# Substitutions in a minibinder against a DUF1801 protein

The target is a DUF1801 domain-containing protein from Alphaproteobacteria.

Target sequence: MATTTDIIGEALAGRPPAQRKRLQELRALIRRTAESCDEVSELEECLKWGQPSFVPKPKGIGSTVRIDARGDGVSVYFICTTGLVEHFRELYPGAFDFIGNREIHFSPEEDFPEAELSHCVALALTYHKRKKQVRSPE

Starting binder sequence: SEEFEYEFNYIKDEFDDLYDPAQVILEVARAGEIEEARRMLAQYRKEFREVMRMLIEFIRKNQ

Here is the predicted structure of the unmutated complex.
């Protein structure tokens, strides 16, 4: 019987319970989002910088999404050179607390706006595929 | 090829992902959290070496 290691689950096990619960909620949302993206054949879970990271497969189809605690809350991180957060500001000007050019932050007890957040995650997970489609000029 | 483009995109994203942690390390050090910045830097060096290895191999196999 093959053993499947839950790298993210193990990394979160030592975190404060409230923080762990919030990060697991974000993890579940990201997994569901990936499952809804036909372009994404698999979602690789790993640690980058000790942070839960989600790499869409085939590698290079999209951009990596990361999550971690920030202050008393939690955040979702996007690669800054993609311009995704600026795009999210245009799509959802009042839905999120955007920090800089890489981060969506959530206060400790704040409900996640799941439809909007899932859309942002889907845009990241399919970024390179959709970047070519958007740039199909005449 | 399509495999070439996907590999390029993956390596580019790995390089881009190095930018923010470097800035965070600098800000942590500026805030006076020197021991934390040093620990973050040690991890940064490990991640940087892995990305360099990916780039070197990509260049070698594509001439």
């Amino acid at each position: 019987m093959a053993t499947t290691t839950d790298i993210i689950g193990e990394a979160l096990a030592g975190r404060p319970p409230a923080q762990r619960k919030r990060l697991q909620e974000l993890r579940a949302l990201i997994r569901r989002t990936a499952e809804s993206c036909d372009e994404v054949s698999e979602l690789e879970e790993c640690l980058k910088w000790g942070q839960p990271s989600f790499v869409p497969k085939p590698k290079g189809i999209g951009s990596t999404v990361r999550i971690d605690a920030r202050g008393d809350g939690v955040s979702v991180y996007f690669i800054c050179t993609t311009g995704l957060v600026e795009h999210f500001r245009e799509l959802y000007p009042g839905a999120f607390d955007f920090i800089g050019n890489r981060e969506i932050h959530f206060s400790p007890e704040e409900d996640f706006p799941e439809a909007e957040l899932s859309h942002c995650v889907a845009l990241a997970l399919t970024y390179h595929k959709r970047k070519k489609q958007v740039r199909s000029p005449e | 090829s399509e495999e070439f483009e996907y590999e390029f995109n993956y390596i580019k994203d790995e390089f881009d992902d190095l930018y923010d942690p470097a800035q965070v390390i600098l800000e942590v050090a500026r805030a006076g959290e020197i021991e934390e910045a040093r620990r973050m830097l040690a991890q940064y060096r490990k991640e940087f070496r892995e990305v360099m290895r990916m780039l070197i191999e990509f260049i070698r196999k594509n001439q």

All structures and binding effects here are computed predictions, not measurements.

## 1. Asn9 to Gln

With Asn9 to Gln, the binder is predicted to hold the target just as firmly. Either amide, projecting from the binder's first helix, rests against target His128, so the extra length appears to add little. The starting design remains the baseline.

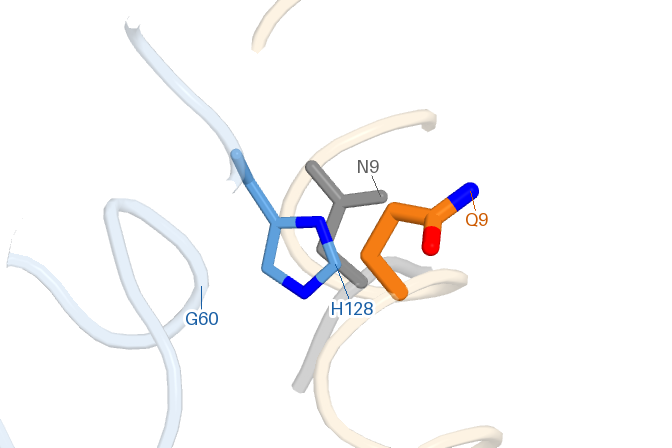
Binder Asn9 (old side chain, gray) to Gln (new, orange), with target Gly60 and His128 (blue). These views use one predicted model apiece and draw its polar contacts as dashes; the text counts only contacts that most of the models share.

## 2. Asp13 to Pro

Upon substituting Asp13 to Pro, the modelled complex forms less readily. The aspartate packs against target Ile79 and hydrogen-bonds to His128, while the proline candidate has no reliable placement. Proline cannot make that bond and probably distorts the first helix. Asp13 stays.

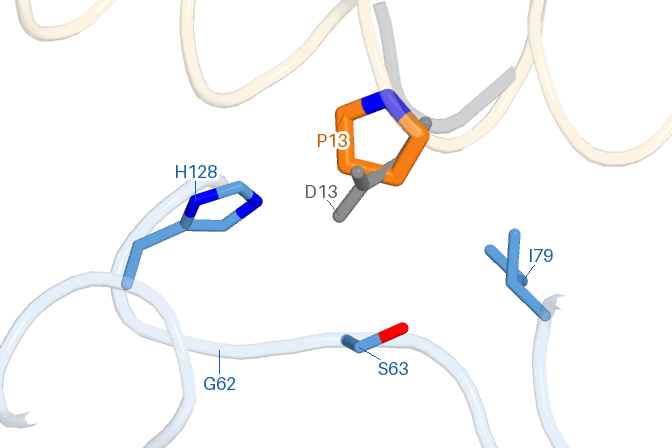
Asp13 to Pro, laid onto the earlier design's pose, with target Gly62, Ser63, Ile79 and His128.

## 3. Tyr6 to Gly

A quick pass on Tyr6 to Gly suggests that it helps predicted binding. The tyrosine lies against Gly60 and Ile61 in a target loop, whereas glycine only grazes Lys59 and Gly60. Binder Glu14 also gains packing against target Lys48. Removing the ring may let the first helix settle closer to the loop. This candidate becomes the baseline.

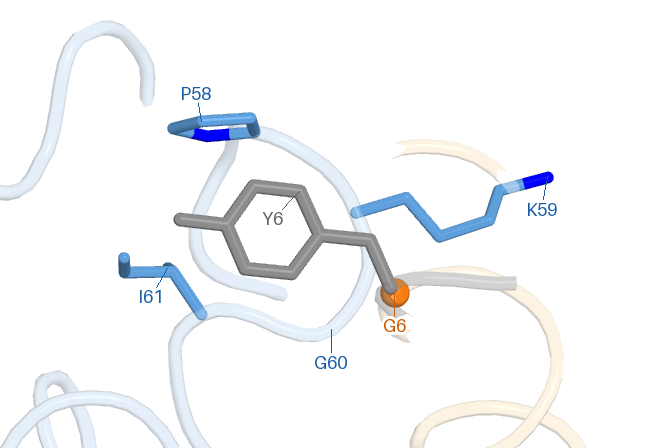
Tyr6 to Gly, with target Pro58, Lys59, Gly60 and Ile61.

## 4. Glu7 to Leu

The computed effect of Glu7 to Leu is to weaken binding. The glutamate only brushes target Lys59, and the leucine candidate cannot be positioned with confidence. So faint a contact does not explain the result. Glu7 stays.

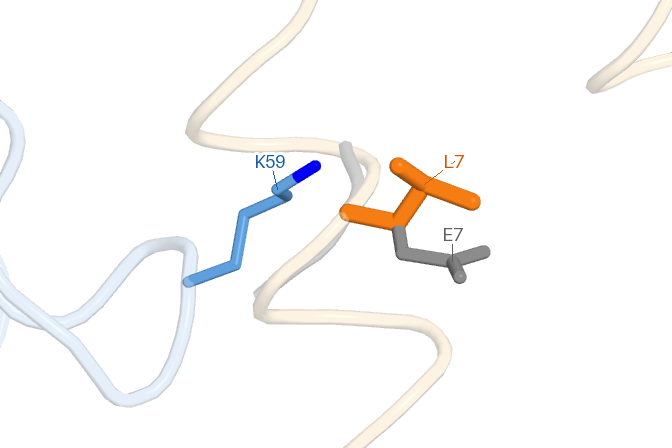
Glu7 to Leu, with target Lys59.

## 5. Pro21 to Arg and Glu47 to Arg

The variant combining Pro21 to Arg and Glu47 to Arg is predicted to bind the target better. Both positions, one on each binder helix, touch target Trp49 before and after. Arg47 gives up the glutamate's hydrogen bond to the Trp49 backbone and brings a positive charge near target Lys48.

Elsewhere, binder Asn9 now meets target Gly60, Asp17 meets Trp49, and Asp20 hydrogen-bonds to the Cys80 backbone. Binder Tyr10 loses its contacts with target Lys48 and Val55, and Asp13 leaves Ile79. Arginine can lie along an aromatic ring, and removing proline may regularize the helix, but neither substitution can be credited alone. Both enter the baseline.

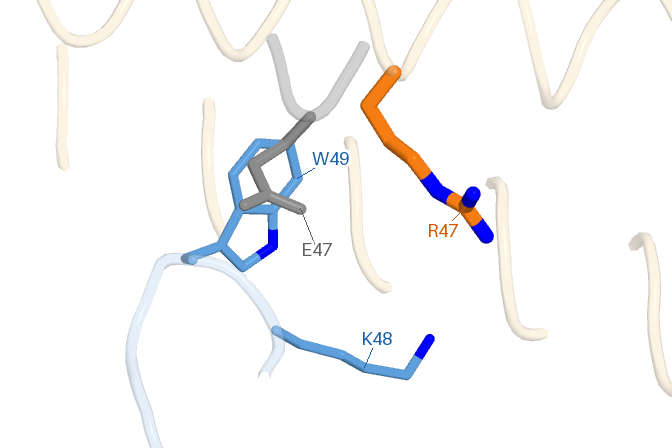
Glu47 to Arg, with target Lys48 and Trp49.

## 6. Glu7 to Met

According to the prediction, the Glu7 to Met variant binds no differently from the baseline. Both side chains skim target Lys59. The negative charge thus seems dispensable, and its loss is an unlikely explanation for the leucine result, although that came from an earlier baseline. Glu7 is retained.

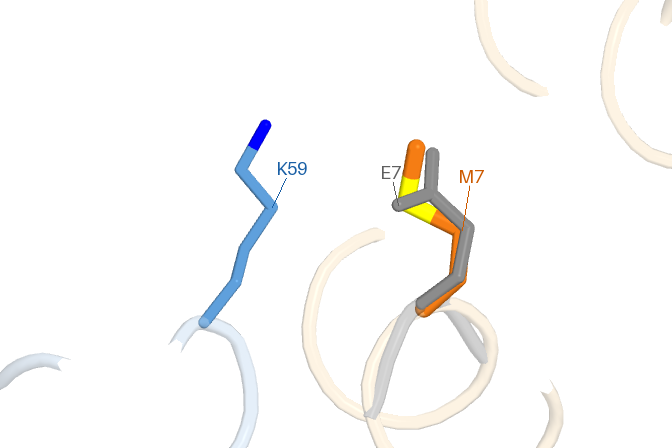
Glu7 to Met, with target Lys59.

## 7. Asn9 to Leu

With Asn9 to Leu, the modelled binder holds the target more firmly. Leucine keeps the asparagine's contacts with target Gly60 and His128, while binder Asp20 and Val24 gain packing against target Arg102. A nonpolar, helix-favoring side chain plausibly suits the space between loop and histidine better than either amide tried. Leu9 joins the baseline.

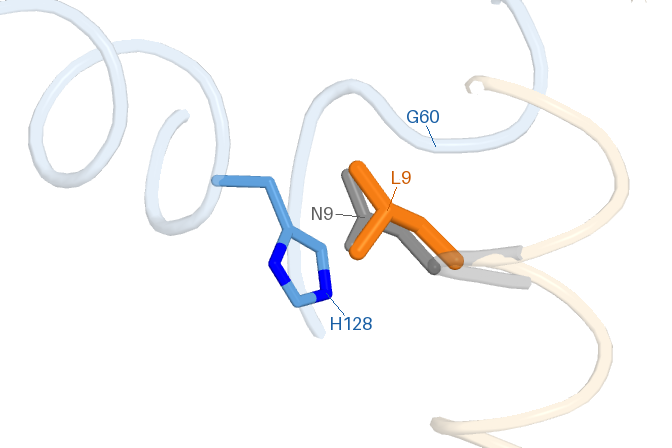
Asn9 to Leu, with target Gly60 and His128.

## 8. Tyr44 to Phe

Upon substituting Tyr44 to Phe, the complex is expected to form as readily. Either ring, on the binder's second helix, contacts target Trp49, suggesting that the hydroxyl contributes little. The baseline keeps Tyr44.

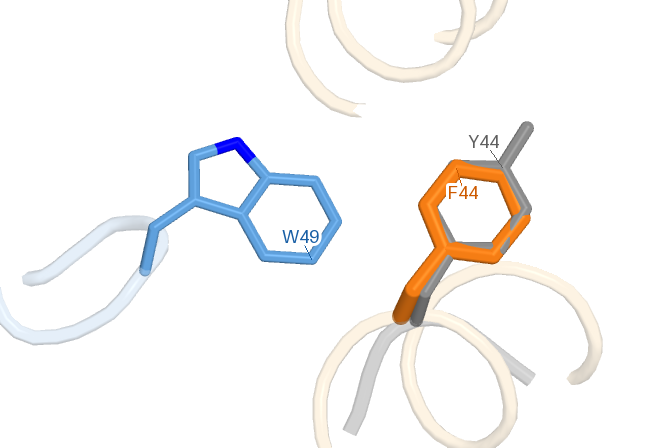
Tyr44 to Phe, with target Trp49.

## 9. Asp17 to Asn

On a quick pass, Asp17 to Asn seems to help computed binding. Asparagine keeps the hydrogen bond and packing with target Trp49, gives up a salt bridge to Arg66, and adds contact with Ile79. Binder Asp20 also reaches Ile79, while binder Arg21 comes near the like-charged target Arg66.

A neutral amide costs less to shield from water than a carboxylate, which may outweigh the lost salt bridge between these largely nonpolar neighbors. Asn17 is carried forward.

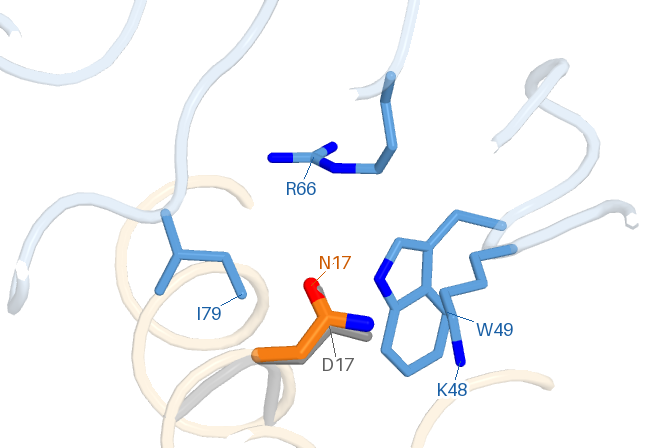
Asp17 to Asn, with target Lys48, Trp49, Arg66 and Ile79.

## 10. Glu57 to Asp

What Glu57 to Asp does to predicted binding is leave it essentially as is. The substitution keeps the charge at a second-helix position where neither residue has lasting contact with the target. The baseline stands.

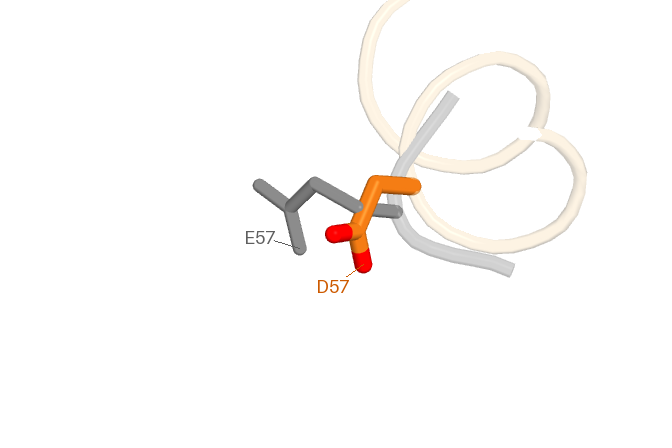
Glu57 to Asp, with no target residue near enough to draw.

## 11. Ile34 to Leu

The Ile34 to Leu variant binds the target about as well in the model. These similarly sized nonpolar residues both stay clear of the interface on the second helix. Ile34 is retained.

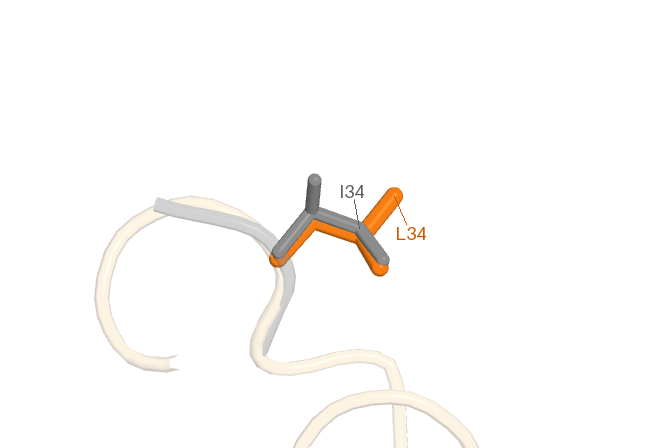
Ile34 to Leu, with no target residue close enough to show.

## 12. Ile34 to Leu and Lys46 to Ala

According to the prediction, pairing Ile34 to Leu with Lys46 to Ala makes no real difference to binding. Neither position engages the target consistently, before or after. Binder Asp13 nevertheless leaves target His128 and hydrogen-bonds to Ser63 and Thr64, suggesting that it can switch partners at little cost. Neither substitution is kept.

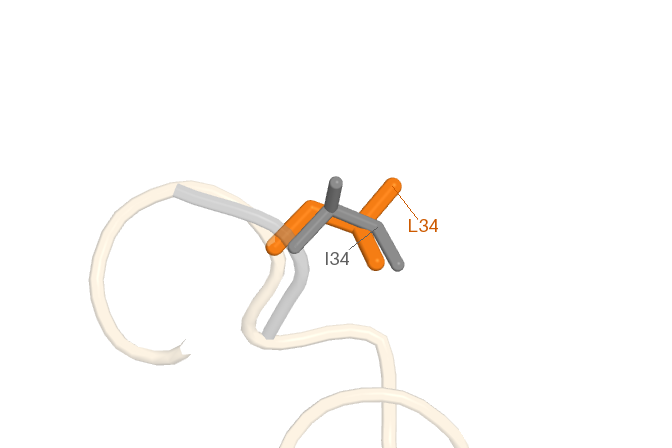
Ile34 to Leu in the paired candidate, with no target residue in drawing range.

## 13. Asp16 to Thr

With Asp16 to Thr, the binder is predicted to hold the target far less firmly. The aspartate packs against target Thr81 and hydrogen-bonds to it. Threonine touches Thr81 and Ile79 but lacks that bond. Binder Leu9 also loses target Gly60, Asn17 loses Ile79, and Tyr19 loses Thr81.

The hydrogen bond may anchor the first helix, and threonine's branching near the backbone may further disturb its fit. Asp16 stays.

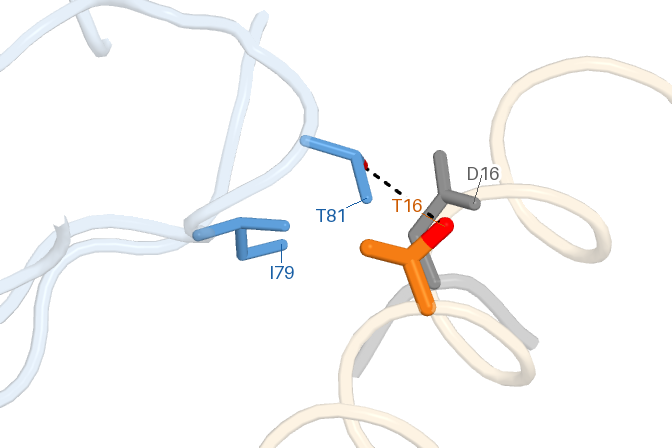
Asp16 to Thr, with target Ile79 and Thr81.

## 14. Arg45 to Glu

Upon substituting Arg45 to Glu, the computed complex forms about as readily. Neither side chain makes a persistent target contact from the second helix, which probably explains why even a charge reversal is tolerated. The baseline is unchanged.

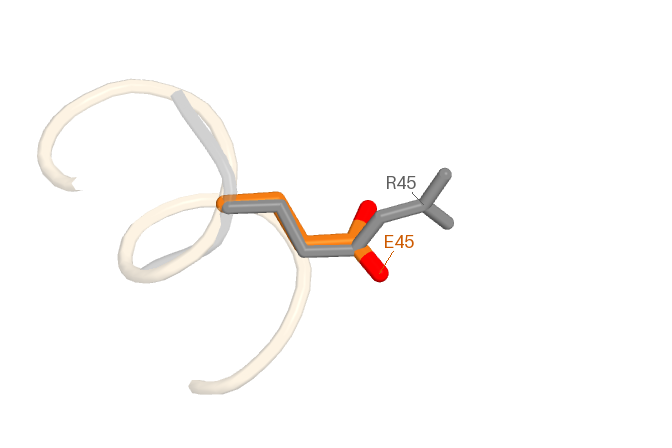
Arg45 to Glu, with no target residue near enough to appear.

## 15. Asp13 to Glu

A quick pass on Asp13 to Glu suggests that it hurts predicted binding. The longer acid leaves target His128, hydrogen-bonds to Ser63 and Thr64, and packs against those residues and Ile79. Meanwhile, binder Gly6 loses a backbone hydrogen bond with target Gly60, and binder Asn17 loses contact with Ile79.

Aspartate makes a similar partner switch harmlessly in candidate 12, so the likelier problem is that the extra length displaces the helix. Asp13 is retained.

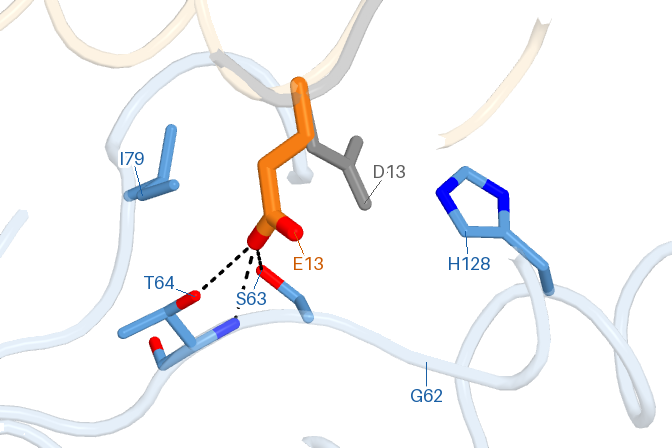
Asp13 to Glu, with target Gly62, Ser63, Thr64, Ile79 and His128.

## 16. Tyr44 to Phe and Lys46 to Ala

The modelled effect of Tyr44 to Phe with Lys46 to Ala is to leave binding much as it is. Either ring now only grazes target Trp49, and position 46 remains outside the interface. Binder Asn17 loses its contact with target Ile79, which suggests that this contact is not essential. The baseline stands.

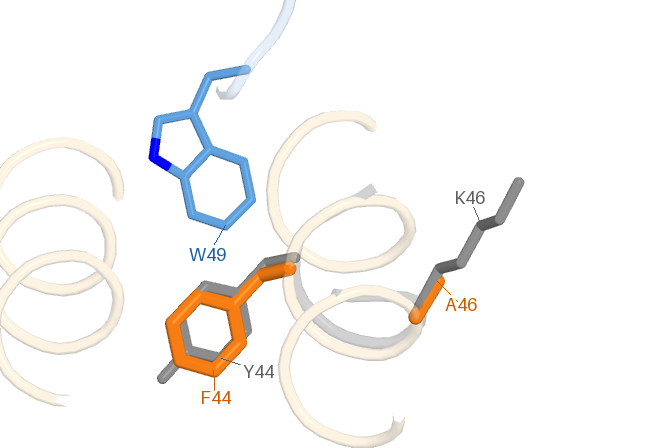
Tyr44 to Phe and Lys46 to Ala, with target Trp49.

## 17. Glu5 to Asp and Leu9 to Gly

The variant with Glu5 to Asp and Leu9 to Gly is predicted to bind the target much worse. Asp5 turns a glancing contact with target Lys132 into a salt bridge, but Gly9 scarcely reaches Gly60 and His128, where leucine packs. The backbone bond between binder Gly6 and target Gly60 disappears. Binder Asp13 trades target His128 for Thr64, and Asp16 gains contact with Ile79.

Lost packing and a more flexible helix are plausible causes, though the substitutions are not separated here. Neither is adopted.

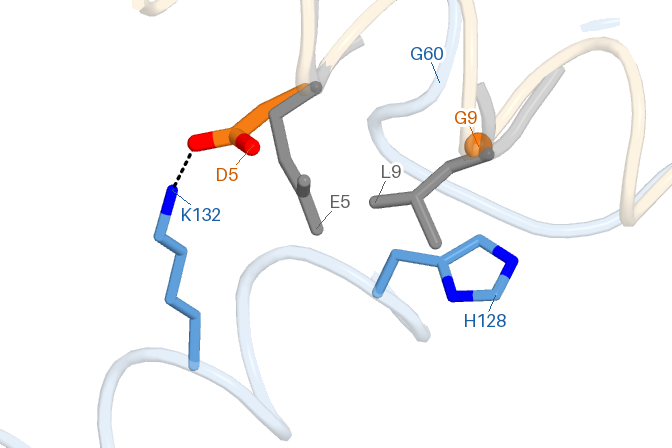
Leu9 to Gly and Glu5 to Asp, with target Gly60, His128 and Lys132.

## 18. Gly6 to Tyr

According to the prediction, the Gly6 to Tyr variant binds far worse than the baseline. The restored ring packs against target Gly60 in place of the backbone-to-backbone hydrogen bond. Farther along, binder Asn17 and Asp20 lose target Ile79, and binder Arg21 no longer sits near Arg66. Together with candidate 3, this suggests that bulk here props the helix away from the loop. Gly6 stays.

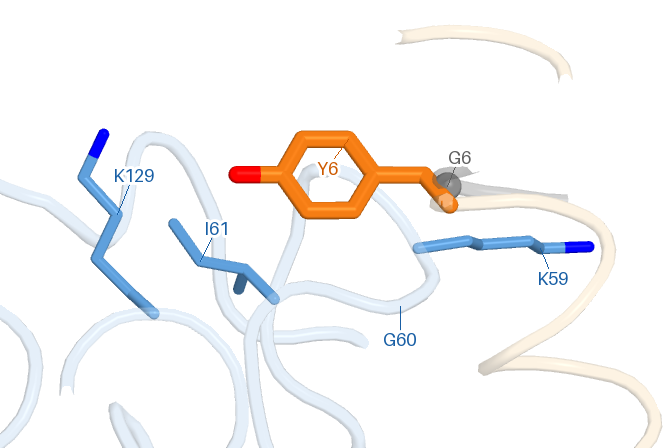
Gly6 to Tyr, with target Lys59, Gly60, Ile61 and Lys129.

## 19. Asp20 to Pro

With Asp20 to Pro, the binder is expected to hold the target far less firmly. The aspartate forms salt bridges with target Arg66 and Arg102, hydrogen-bonds to the Cys80 backbone, and packs against Ile79, Cys80 and Arg102. The proline candidate yields no dependable binding arrangement. Losing this network and disrupting the helix could both contribute. Asp20 is retained.

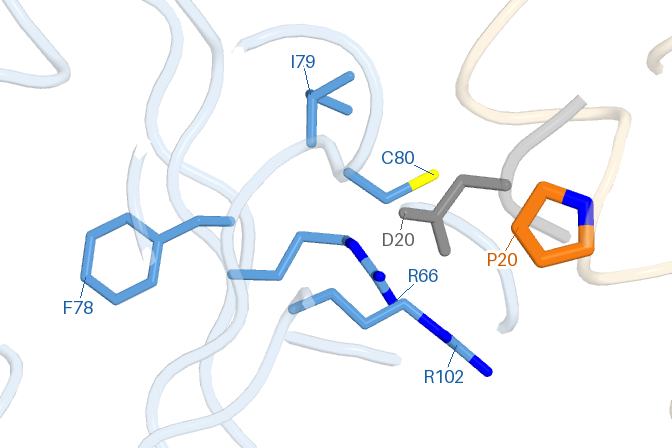
Asp20 to Pro, with target Arg66, Phe78, Ile79, Cys80 and Arg102.

## The resulting design

The best design is candidate 9, carrying Tyr6 to Gly, Asn9 to Leu, Asp17 to Asn, Pro21 to Arg and Glu47 to Arg. It is predicted to bind far better than the starting design, with a confidently modelled interface.

Final binder sequence: SEEFEGEFLYIKDEFDNLYDRAQVILEVARAGEIEEARRMLAQYRKRFREVMRMLIEFIRKNQ

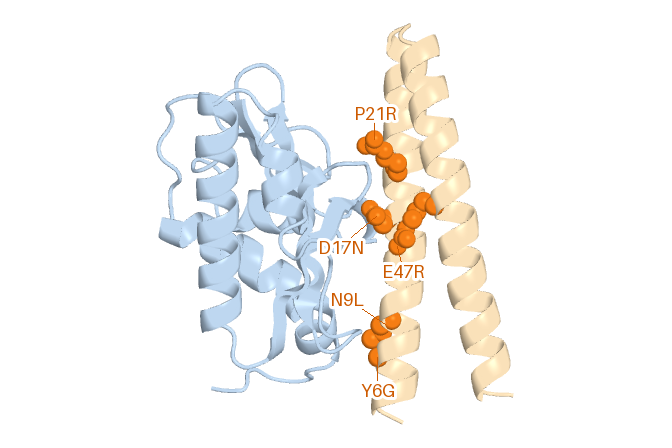
The whole final complex, with the target pale blue, the binder pale orange, and side chains that differ from the start as orange spheres.

## What the predictions favor

The binder's first helix carries most of the interface. The predictions favor glycine at position 6, allowing backbone contact with target Gly60, and leucine at 9 against Gly60 and His128. They favor aspartate at 13 near target His128, at 16 for bonding to Thr81, and at 20 between Arg66 and Arg102, although position 20 is compared only with proline.

Around target Trp49, they favor a neutral amide at binder position 17 and arginines at 21 and 47, the latter supported only as a pair. Binder Leu18 and Gln43 also meet this ring. Binder Tyr10 against target Lys59, Tyr19 against Cys80 and Thr81, Val24 against Arg102, and salt bridges from Glu14 to Lys48 and Glu27 to Arg102 complete the interface but are not varied.

The predictions disfavor tyrosine at binder position 6, leucine at 7, glutamate at 13, threonine at 16, proline at 13 or 20, and Gly9 combined with Asp5. The substitutions tried at 34, 44, 45, 46 and 57 make little difference. Overall, a close-seated, intact first helix appears to matter more than any added contact.